The target is eukaryotic translation initiation factor 5A from the fungus Cryptococcus amylolentus. The site is a surface made mostly of strands, with a neighbouring helix and loops, where hydrophobic patches lie among charged side chains.

Target sequence: MDEIQEQDFESAQSTADGTLLMQCSALQQGDYVAIQGRPCKIIEVSTSQPDENGETEVHLVAIDIFTGKTLEATSLSNETMESPIVTRQDYQILDTDSDDGYLILRDSKGGDRQDIRIPAGDLGQQIIEKEGKDLIVTVLGAMGEEQVMSYREGKV

Starting minibinder, 63 residues: QRSLHFSFDTLVSNMEGVYGGRADAKSLYYLAKDELEYQVEQGNLTEEEAEEMLEEFKEYLKQ

The binder's first helix lies against target Leu123, Gln126 and Met149 through Arg152. Its second helix covers target Ile43 and Ile63 and reaches Lys41, Arg88 and Asp90. All structures and binding effects here are computed estimates that await experimental confirmation. Each mutant is made from, and compared with, the best binder so far, called the reference.

What follows from changing the binder's Leu4 to Ile, Ala23 to Leu and Asn44 to His? Leu4 has no steady partner, while the loop residues Ala23 and Asn44 rest on target Gly68 and graze target Arg152, respectively.

Predicted affinity falls sharply. Ile4 and His44 both meet target Arg152, but Leu23 only brushes target Thr67, and the binder shifts, taking its Phe6 and Thr10 off Arg152. Leucine may be too large for alanine's place.

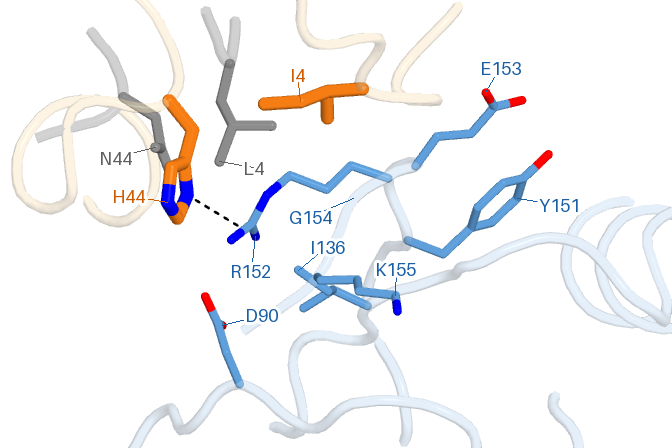
Asn44 to His and Leu4 to Ile near target Arg152, with old side chains gray, new ones orange and target residues blue. These views use one predicted model apiece and draw its polar contacts as dashes; the text goes by what most predictions agree on, which may be fewer bonds.

How does the binder fare with Leu4 to Glu and Glu35 to Lys? Leu4 sits on the binder's strand without a steady partner, and Glu35, in the second helix, hydrogen-bonds to target Ser150.

Predicted binding is improved, and this mutant becomes the reference. Lys35 bonds to the backbone of target Met149, Glu4 lightly touches target Arg152, and the first helix gains hydrogen bonds. Lysine's reach and glutamate's negative charge could each contribute.

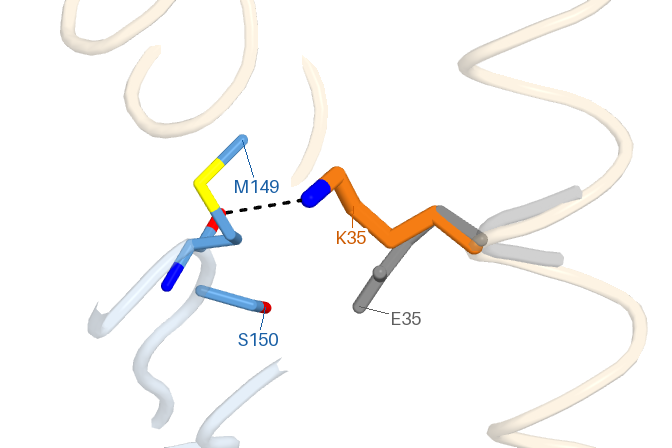
Glu35 to Lys beside target Met149 and Ser150.

What about His5 to Tyr, Gly17 to Ala and Leu31 to Gln? His5 skims target Arg152 and Glu153, Gly17 in the first helix shares a backbone hydrogen bond with target Leu123, and Leu31 in the second leans on target Ile63.

This mutant is much less likely to bind, by the model. Ala17 keeps the bond and presses on target Asp122 and Leu123, but nearby binder residues lose hydrogen bonds. The added methyl may displace the helix, and polar Gln31 probably suits target Ile63 poorly.

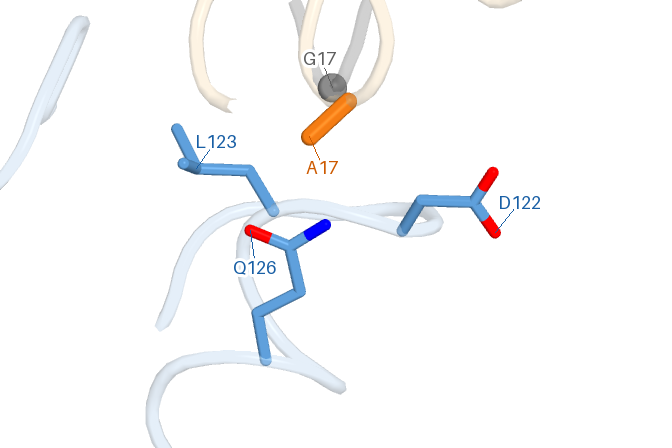
Gly17 to Ala with target Asp122, Leu123 and Gln126.

What is the effect of Arg22 to Asn and Lys26 to Arg? Loop residue Arg22 grazes target Thr67 and Gly68, while Lys26, in the second helix, lies on target Ile43 and forms a salt bridge with target Glu44.

Predicted binding is essentially unchanged, so the reference stays. Asn22 remains peripheral, and Arg26, also long and positive, makes the contacts lysine does.

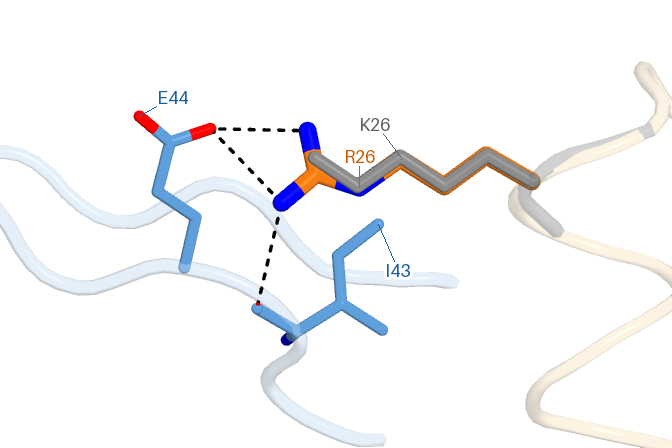
Lys26 to Arg beside target Ile43 and Glu44.

What happens with Asp24 to Leu and Tyr38 to Phe? Asp24, in a loop, just reaches target Thr70. Tyr38, in the second helix, nestles against target Arg88, Asp90 and Thr138 and hydrogen-bonds to Asp90.

The pair is expected to hurt badly, and no reliable binding pose emerges. Losing the hydroxyl that bonds to target Asp90 is a plausible cause, though the loop change may share the blame.

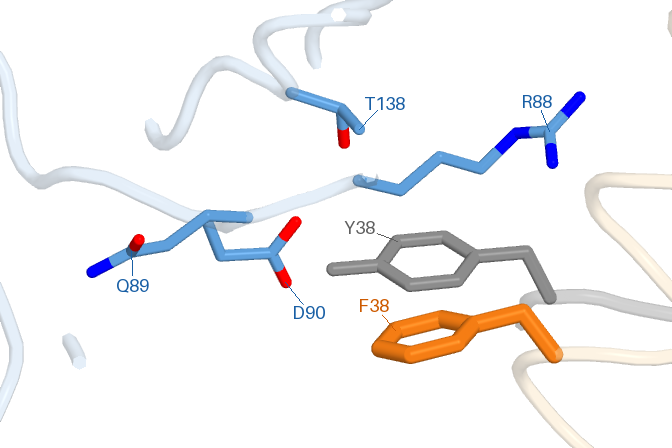
Tyr38 to Phe, overlaid on the reference pose, with target Arg88, Asp90 and Thr138.

How about Ser3 to Leu, Arg22 to His and Asp34 to Glu? Ser3 has no lasting contact, and Arg22 skims target Thr67 and Gly68. Asp34, in the second helix, forms salt bridges with target Lys41 and Arg88 and a hydrogen bond with target Tyr32.

Predicted affinity holds about level, and the changes are not kept. Leu3 and His22 stay on the margins. Glu34 preserves aspartate's bonds, which suggests that charge matters more than length here.

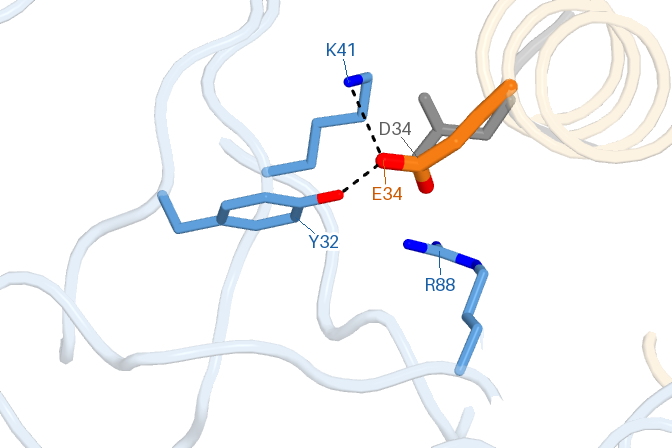
Asp34 to Glu with target Tyr32, Lys41 and Arg88.

Where do Asn14 to Tyr and Ala23 to Phe lead? Asn14, in the first helix, touches and hydrogen-bonds to target Ser150 and Tyr151, and Ala23 sits on target Gly68.

Predicted affinity falls steeply, and the binder cannot be placed with confidence. Either position may lie too close to the target for an aromatic ring.

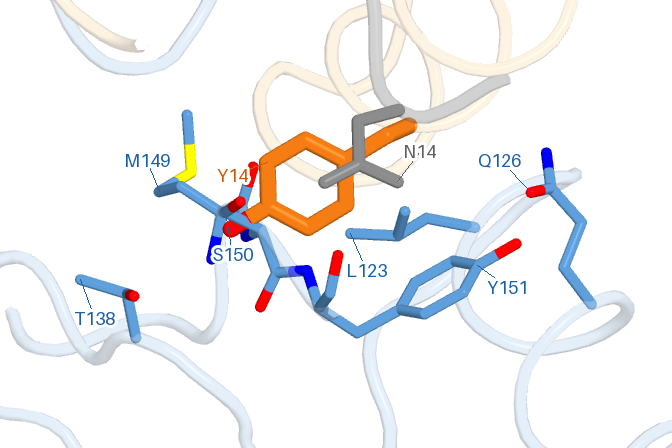
Asn14 to Tyr, overlaid on the reference pose, with target Ser150 and Tyr151.

How do Glu4 to Ala, Asn14 to Gln and Val18 to Phe play out? Glu4 brushes target Arg152, Asn14 bonds to target Ser150 and Tyr151, and Val18 fits against target Leu123 and Met149.

Predicted binding is greatly reduced, with no dependable pose. Enlarging two residues on the same face of the first helix may crowd the interface.

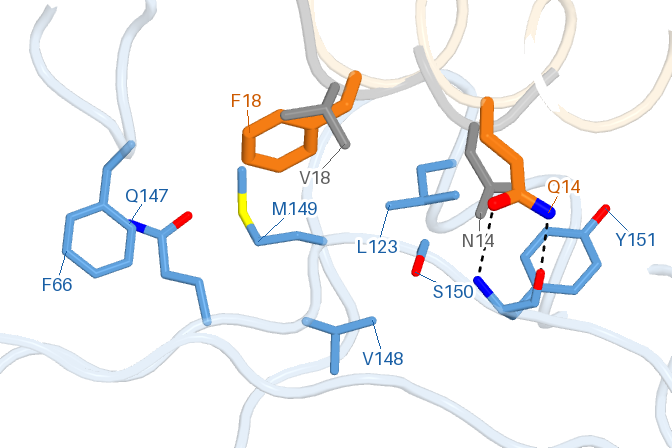
Asn14 to Gln and Val18 to Phe among target Leu123, Met149 and Ser150.

What comes of Asn14 to Pro, Leu31 to Ile and Lys35 to Glu? The old residues engage target Ser150 and Tyr151, Ile63, and the Met149 backbone, respectively.

By the model, binding becomes far less likely. Pro14 stays in contact without asparagine's hydrogen bonds, and binder Gly17 loses its bond to target Leu123. Ile31 still meets target Ile63, while Glu35 pairs with target Arg88 and Ser150. Proline may distort the helix, though undoing the earlier change at 35 could also matter.

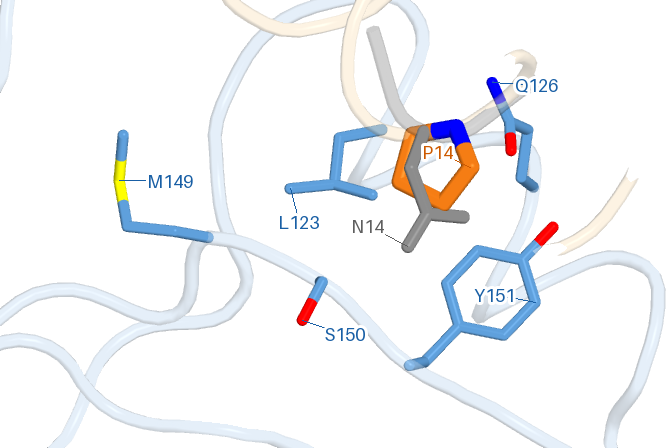
Asn14 to Pro with target Leu123, Ser150 and Tyr151.

What do Ser13 to Asn, Asn14 to Val and Lys26 to Arg bring? Ser13 bonds through its backbone to target Gln126, Asn14 bonds to target Ser150 and Tyr151, and Lys26 meets target Ile43 and Glu44.

Predicted affinity rises, and all three changes enter the reference. Asn13 and Arg26 keep their predecessors' contacts. Val14 rests on target Ser150 and Tyr151 without hydrogen bonds, so a compact side chain that leaves the helix intact may matter more there than polarity.

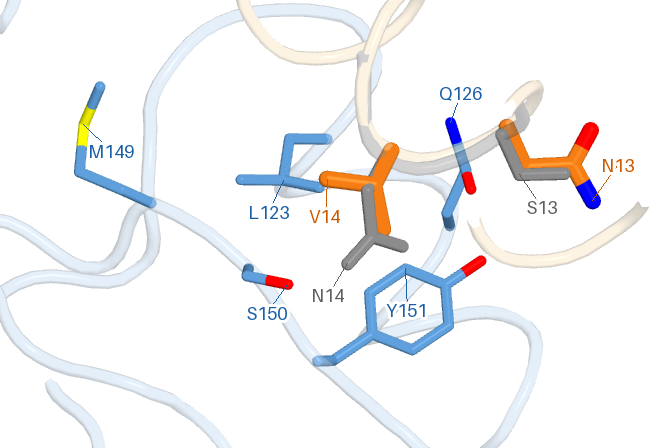
Asn14 to Val and Ser13 to Asn with target Gln126, Ser150 and Tyr151.

What results from Phe6 to Leu, Asp24 to Ser and Asn44 to Gly? All are loop residues: Phe6 and Asn44 lie against target Arg152, and Asp24 grazes target Thr70.

These changes are expected to hurt considerably, leaving the binder's position uncertain. Trimming two side chains around target Arg152 may remove useful support.

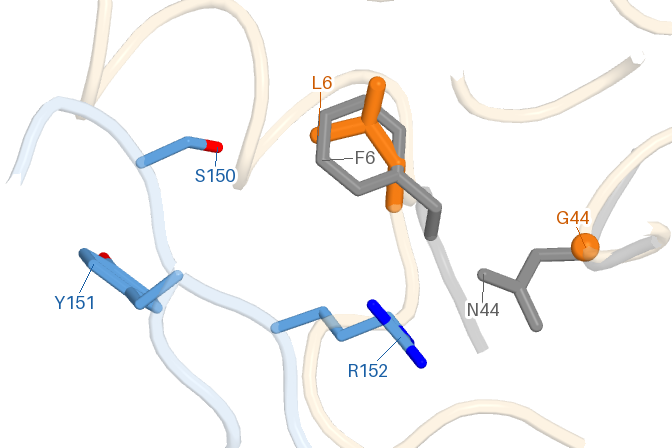
Phe6 to Leu and Asn44 to Gly, overlaid on the reference pose, near target Arg152.

How does the binder respond to Thr10 to Trp and Gly17 to Arg? In the first helix, Thr10 touches target Tyr151, and Gly17 makes its backbone bond to target Leu123.

Predicted binding is much reduced. Trp10 bonds to the backbone of target Tyr151, and Arg17 spreads over target Asp122, Leu123 and Gln126, but binder positions 13 and 17 lose their backbone bonds. As with alanine, a side chain at 17 may keep the helix from seating closely.

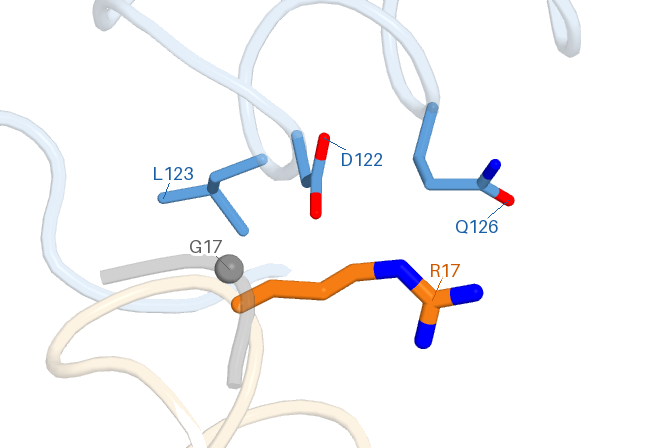
Gly17 to Arg with target Asp122, Leu123 and Gln126.

What about Tyr19 to Ile and Tyr38 to Ser? Tyr19, in the first helix, covers target Thr67, Gly68 and Met149 and bonds to the Ile65 backbone. Tyr38 engages target Arg88, Asp90 and Thr138.

Predicted affinity falls a long way, and no trustworthy pose is found. The smaller residues probably cannot replace the rings' broad contacts and hydrogen bonds.

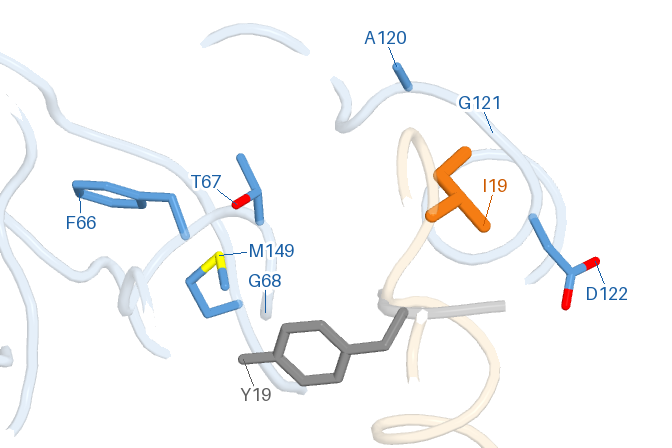
Tyr19 to Ile, overlaid on the reference pose, with target Thr67, Gly68 and Met149.

What happens with Ala23 to Tyr and Asp34 to Trp? Ala23 rests on target Gly68, and Asp34 pairs with target Lys41 and Arg88.

The mutant is far less likely to bind, by the model. It adopts a different pose, with Tyr23 on target Ile85 and Trp34 on target Gly18, Thr19 and Met143. Added bulk and lost salt bridges may together disfavor the original site.

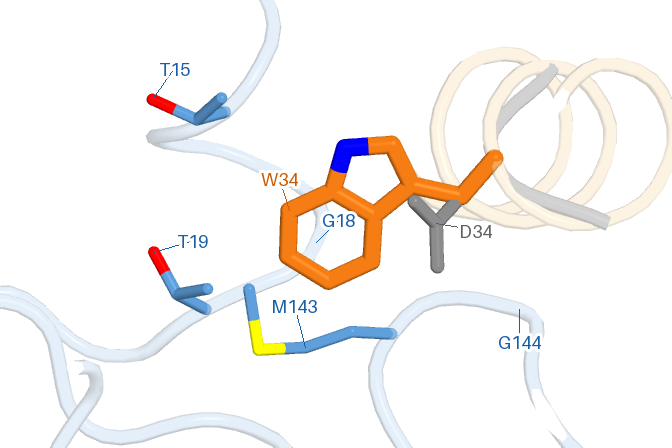
Asp34 to Trp, with the reference overlaid on the mutant's pose, near target Gly18, Thr19 and Met143.

Where do Glu4 to Lys and His5 to Ser lead? On the reference's strand, Glu4 now touches target Gly154, and His5 shares a backbone hydrogen bond with target Glu153.

Predicted binding is about the same, and the reference stands. Lys4 has no steady partner, while Ser5 keeps the backbone bond, which presumably needs no particular side chain.

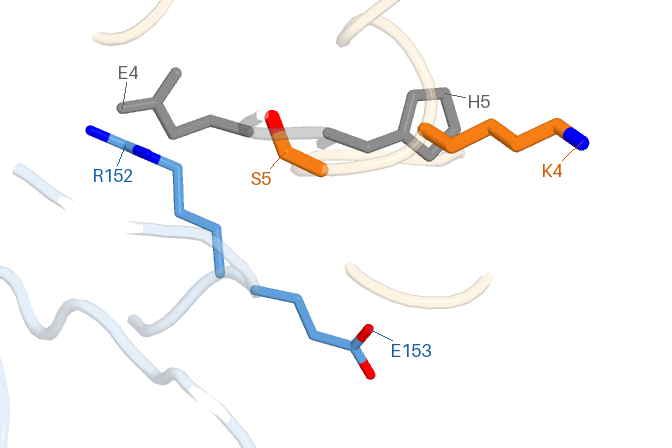
Glu4 to Lys and His5 to Ser, with the reference overlaid on the mutant's pose, near target Arg152 and Glu153.

What comes of Ser27 to Ala and Asn44 to Val? Ser27, in the second helix, touches target Ile63 and hydrogen-bonds to target Thr70. Asn44 leans on target Arg152.

The pair is expected to help, making this the new reference. Ala27 and Val44 stay on target Ile63 and Arg152, and binder Gln39 gains a bond to that arginine. Alanine favors helices and suits a hydrophobic neighbour, which may outweigh the lost hydrogen bond, though either change could be responsible.

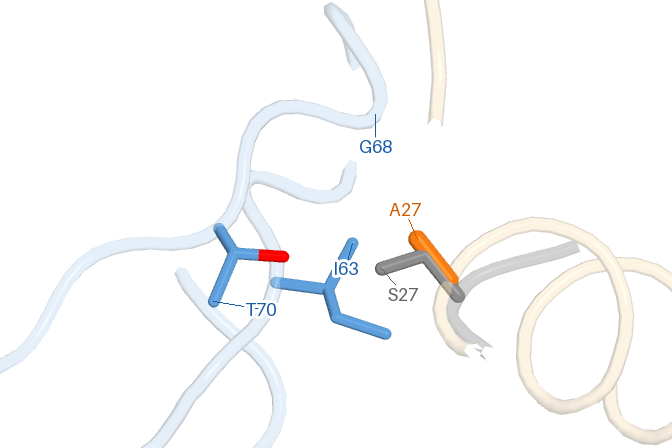
Ser27 to Ala with target Ile63, Gly68 and Thr70.

How do Glu4 to Trp, Arg26 to Met and Leu31 to Val fare? Glu4 now lies against target Ile136 and Gly154 and forms a salt bridge with target Arg152. Arg26 meets target Ile43 and Glu44, and Leu31 covers target Ile63.

Predicted affinity falls sharply, with no convincing pose. Giving up two salt bridges while shortening a hydrophobic contact could account for it.

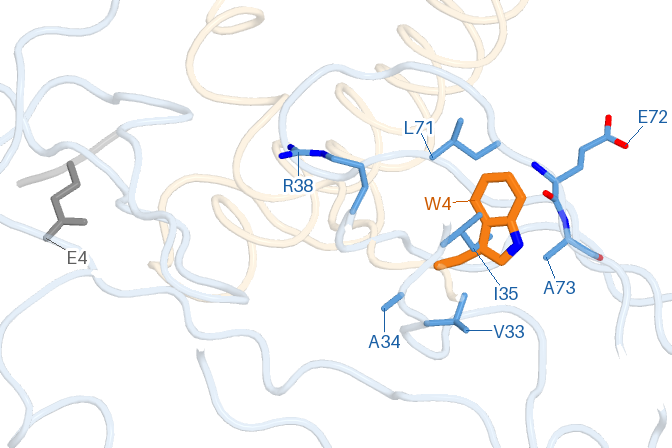
Glu4 to Trp, overlaid on the reference pose, with target Ile35, Arg38 and Glu72.

What is the effect of Ser3 to Ala and Ala23 to Phe? Ser3 only skims target Glu153 through Lys155, and Ala23 sits on target Gly68.

Predicted binding is severely reduced, and the binder has no reliable placement. Phe23 is the likelier cause, since every mutant with a larger residue there does poorly, although none changes it alone.

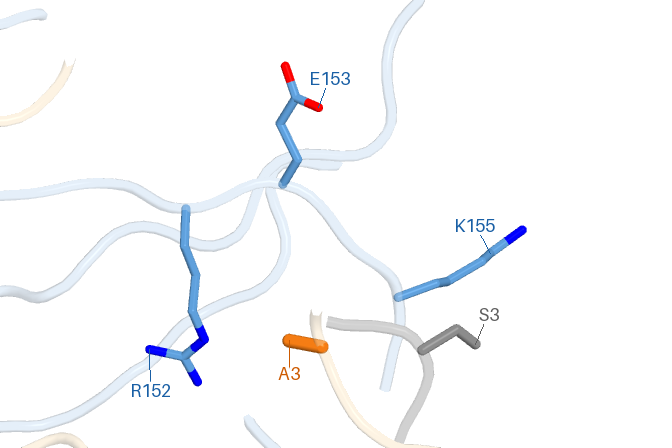
Ser3 to Ala, overlaid on the reference pose, near target Arg152, Glu153 and Lys155.

What follows from Glu4 to Gln, Tyr19 to His and Asp24 to Asn? Glu4 pairs with target Arg152, Tyr19 covers target Thr67, Gly68 and Met149, and Asp24 brushes target Thr70.

By the model, this mutant is much less likely to bind, and its pose is uncertain. Histidine may fill tyrosine's place poorly, and removing two negative charges could add to the loss.

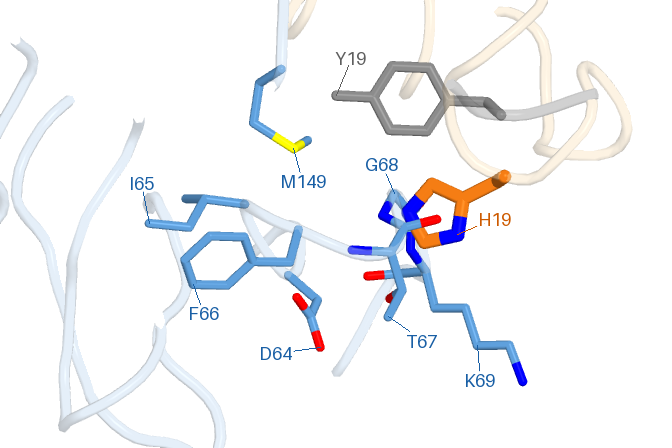
Tyr19 to His, overlaid on the reference pose, with target Thr67, Gly68 and Met149.

The best design overall carries Leu4 to Glu, Ser13 to Asn, Asn14 to Val, Lys26 to Arg, Ser27 to Ala, Glu35 to Lys and Asn44 to Val. Its predicted binding is greatly improved over the start, and its interface is modelled with confidence.

Final sequence: QRSEHFSFDTLVNVMEGVYGGRADARALYYLAKDKLEYQVEQGVLTEEEAEEMLEEFKEYLKQ

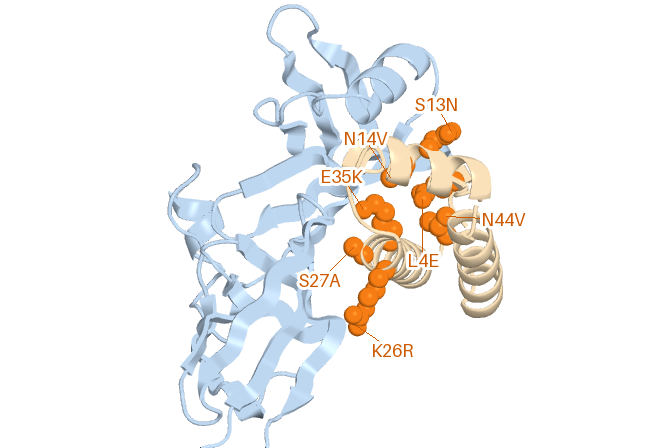
The final complex, with the target pale blue, the binder pale orange and side chains that differ from the start as orange spheres.

The predictions favor a first helix that sits close to target Leu123 and Met149 through Tyr151, using compact Val14 and Val18 and a glycine at 17. They favor tyrosines at binder positions 19 and 38, the first over target Thr67 and Gly68 and the second bonded to target Asp90. Small Ala23 fits against target Gly68, while binder Ala27, Tyr30 and Leu31 cover the target's Ile43 and Ile63.

Around these contacts, the preferred binder has a positive residue at 26 for target Glu44, an acid at 34 for target Lys41 and Arg88, and Lys35 reaching the target's Met149 backbone. Binder Glu4, Phe6, Gln39 and Val44 surround target Arg152, though an earlier reference tolerates lysine at 4. Because the changes come in groups, the warnings are inferences: avoid bulk at 14, 17, 18 and 23, proline in the first helix, and the loss of Tyr19, Tyr38 or the charge at 34.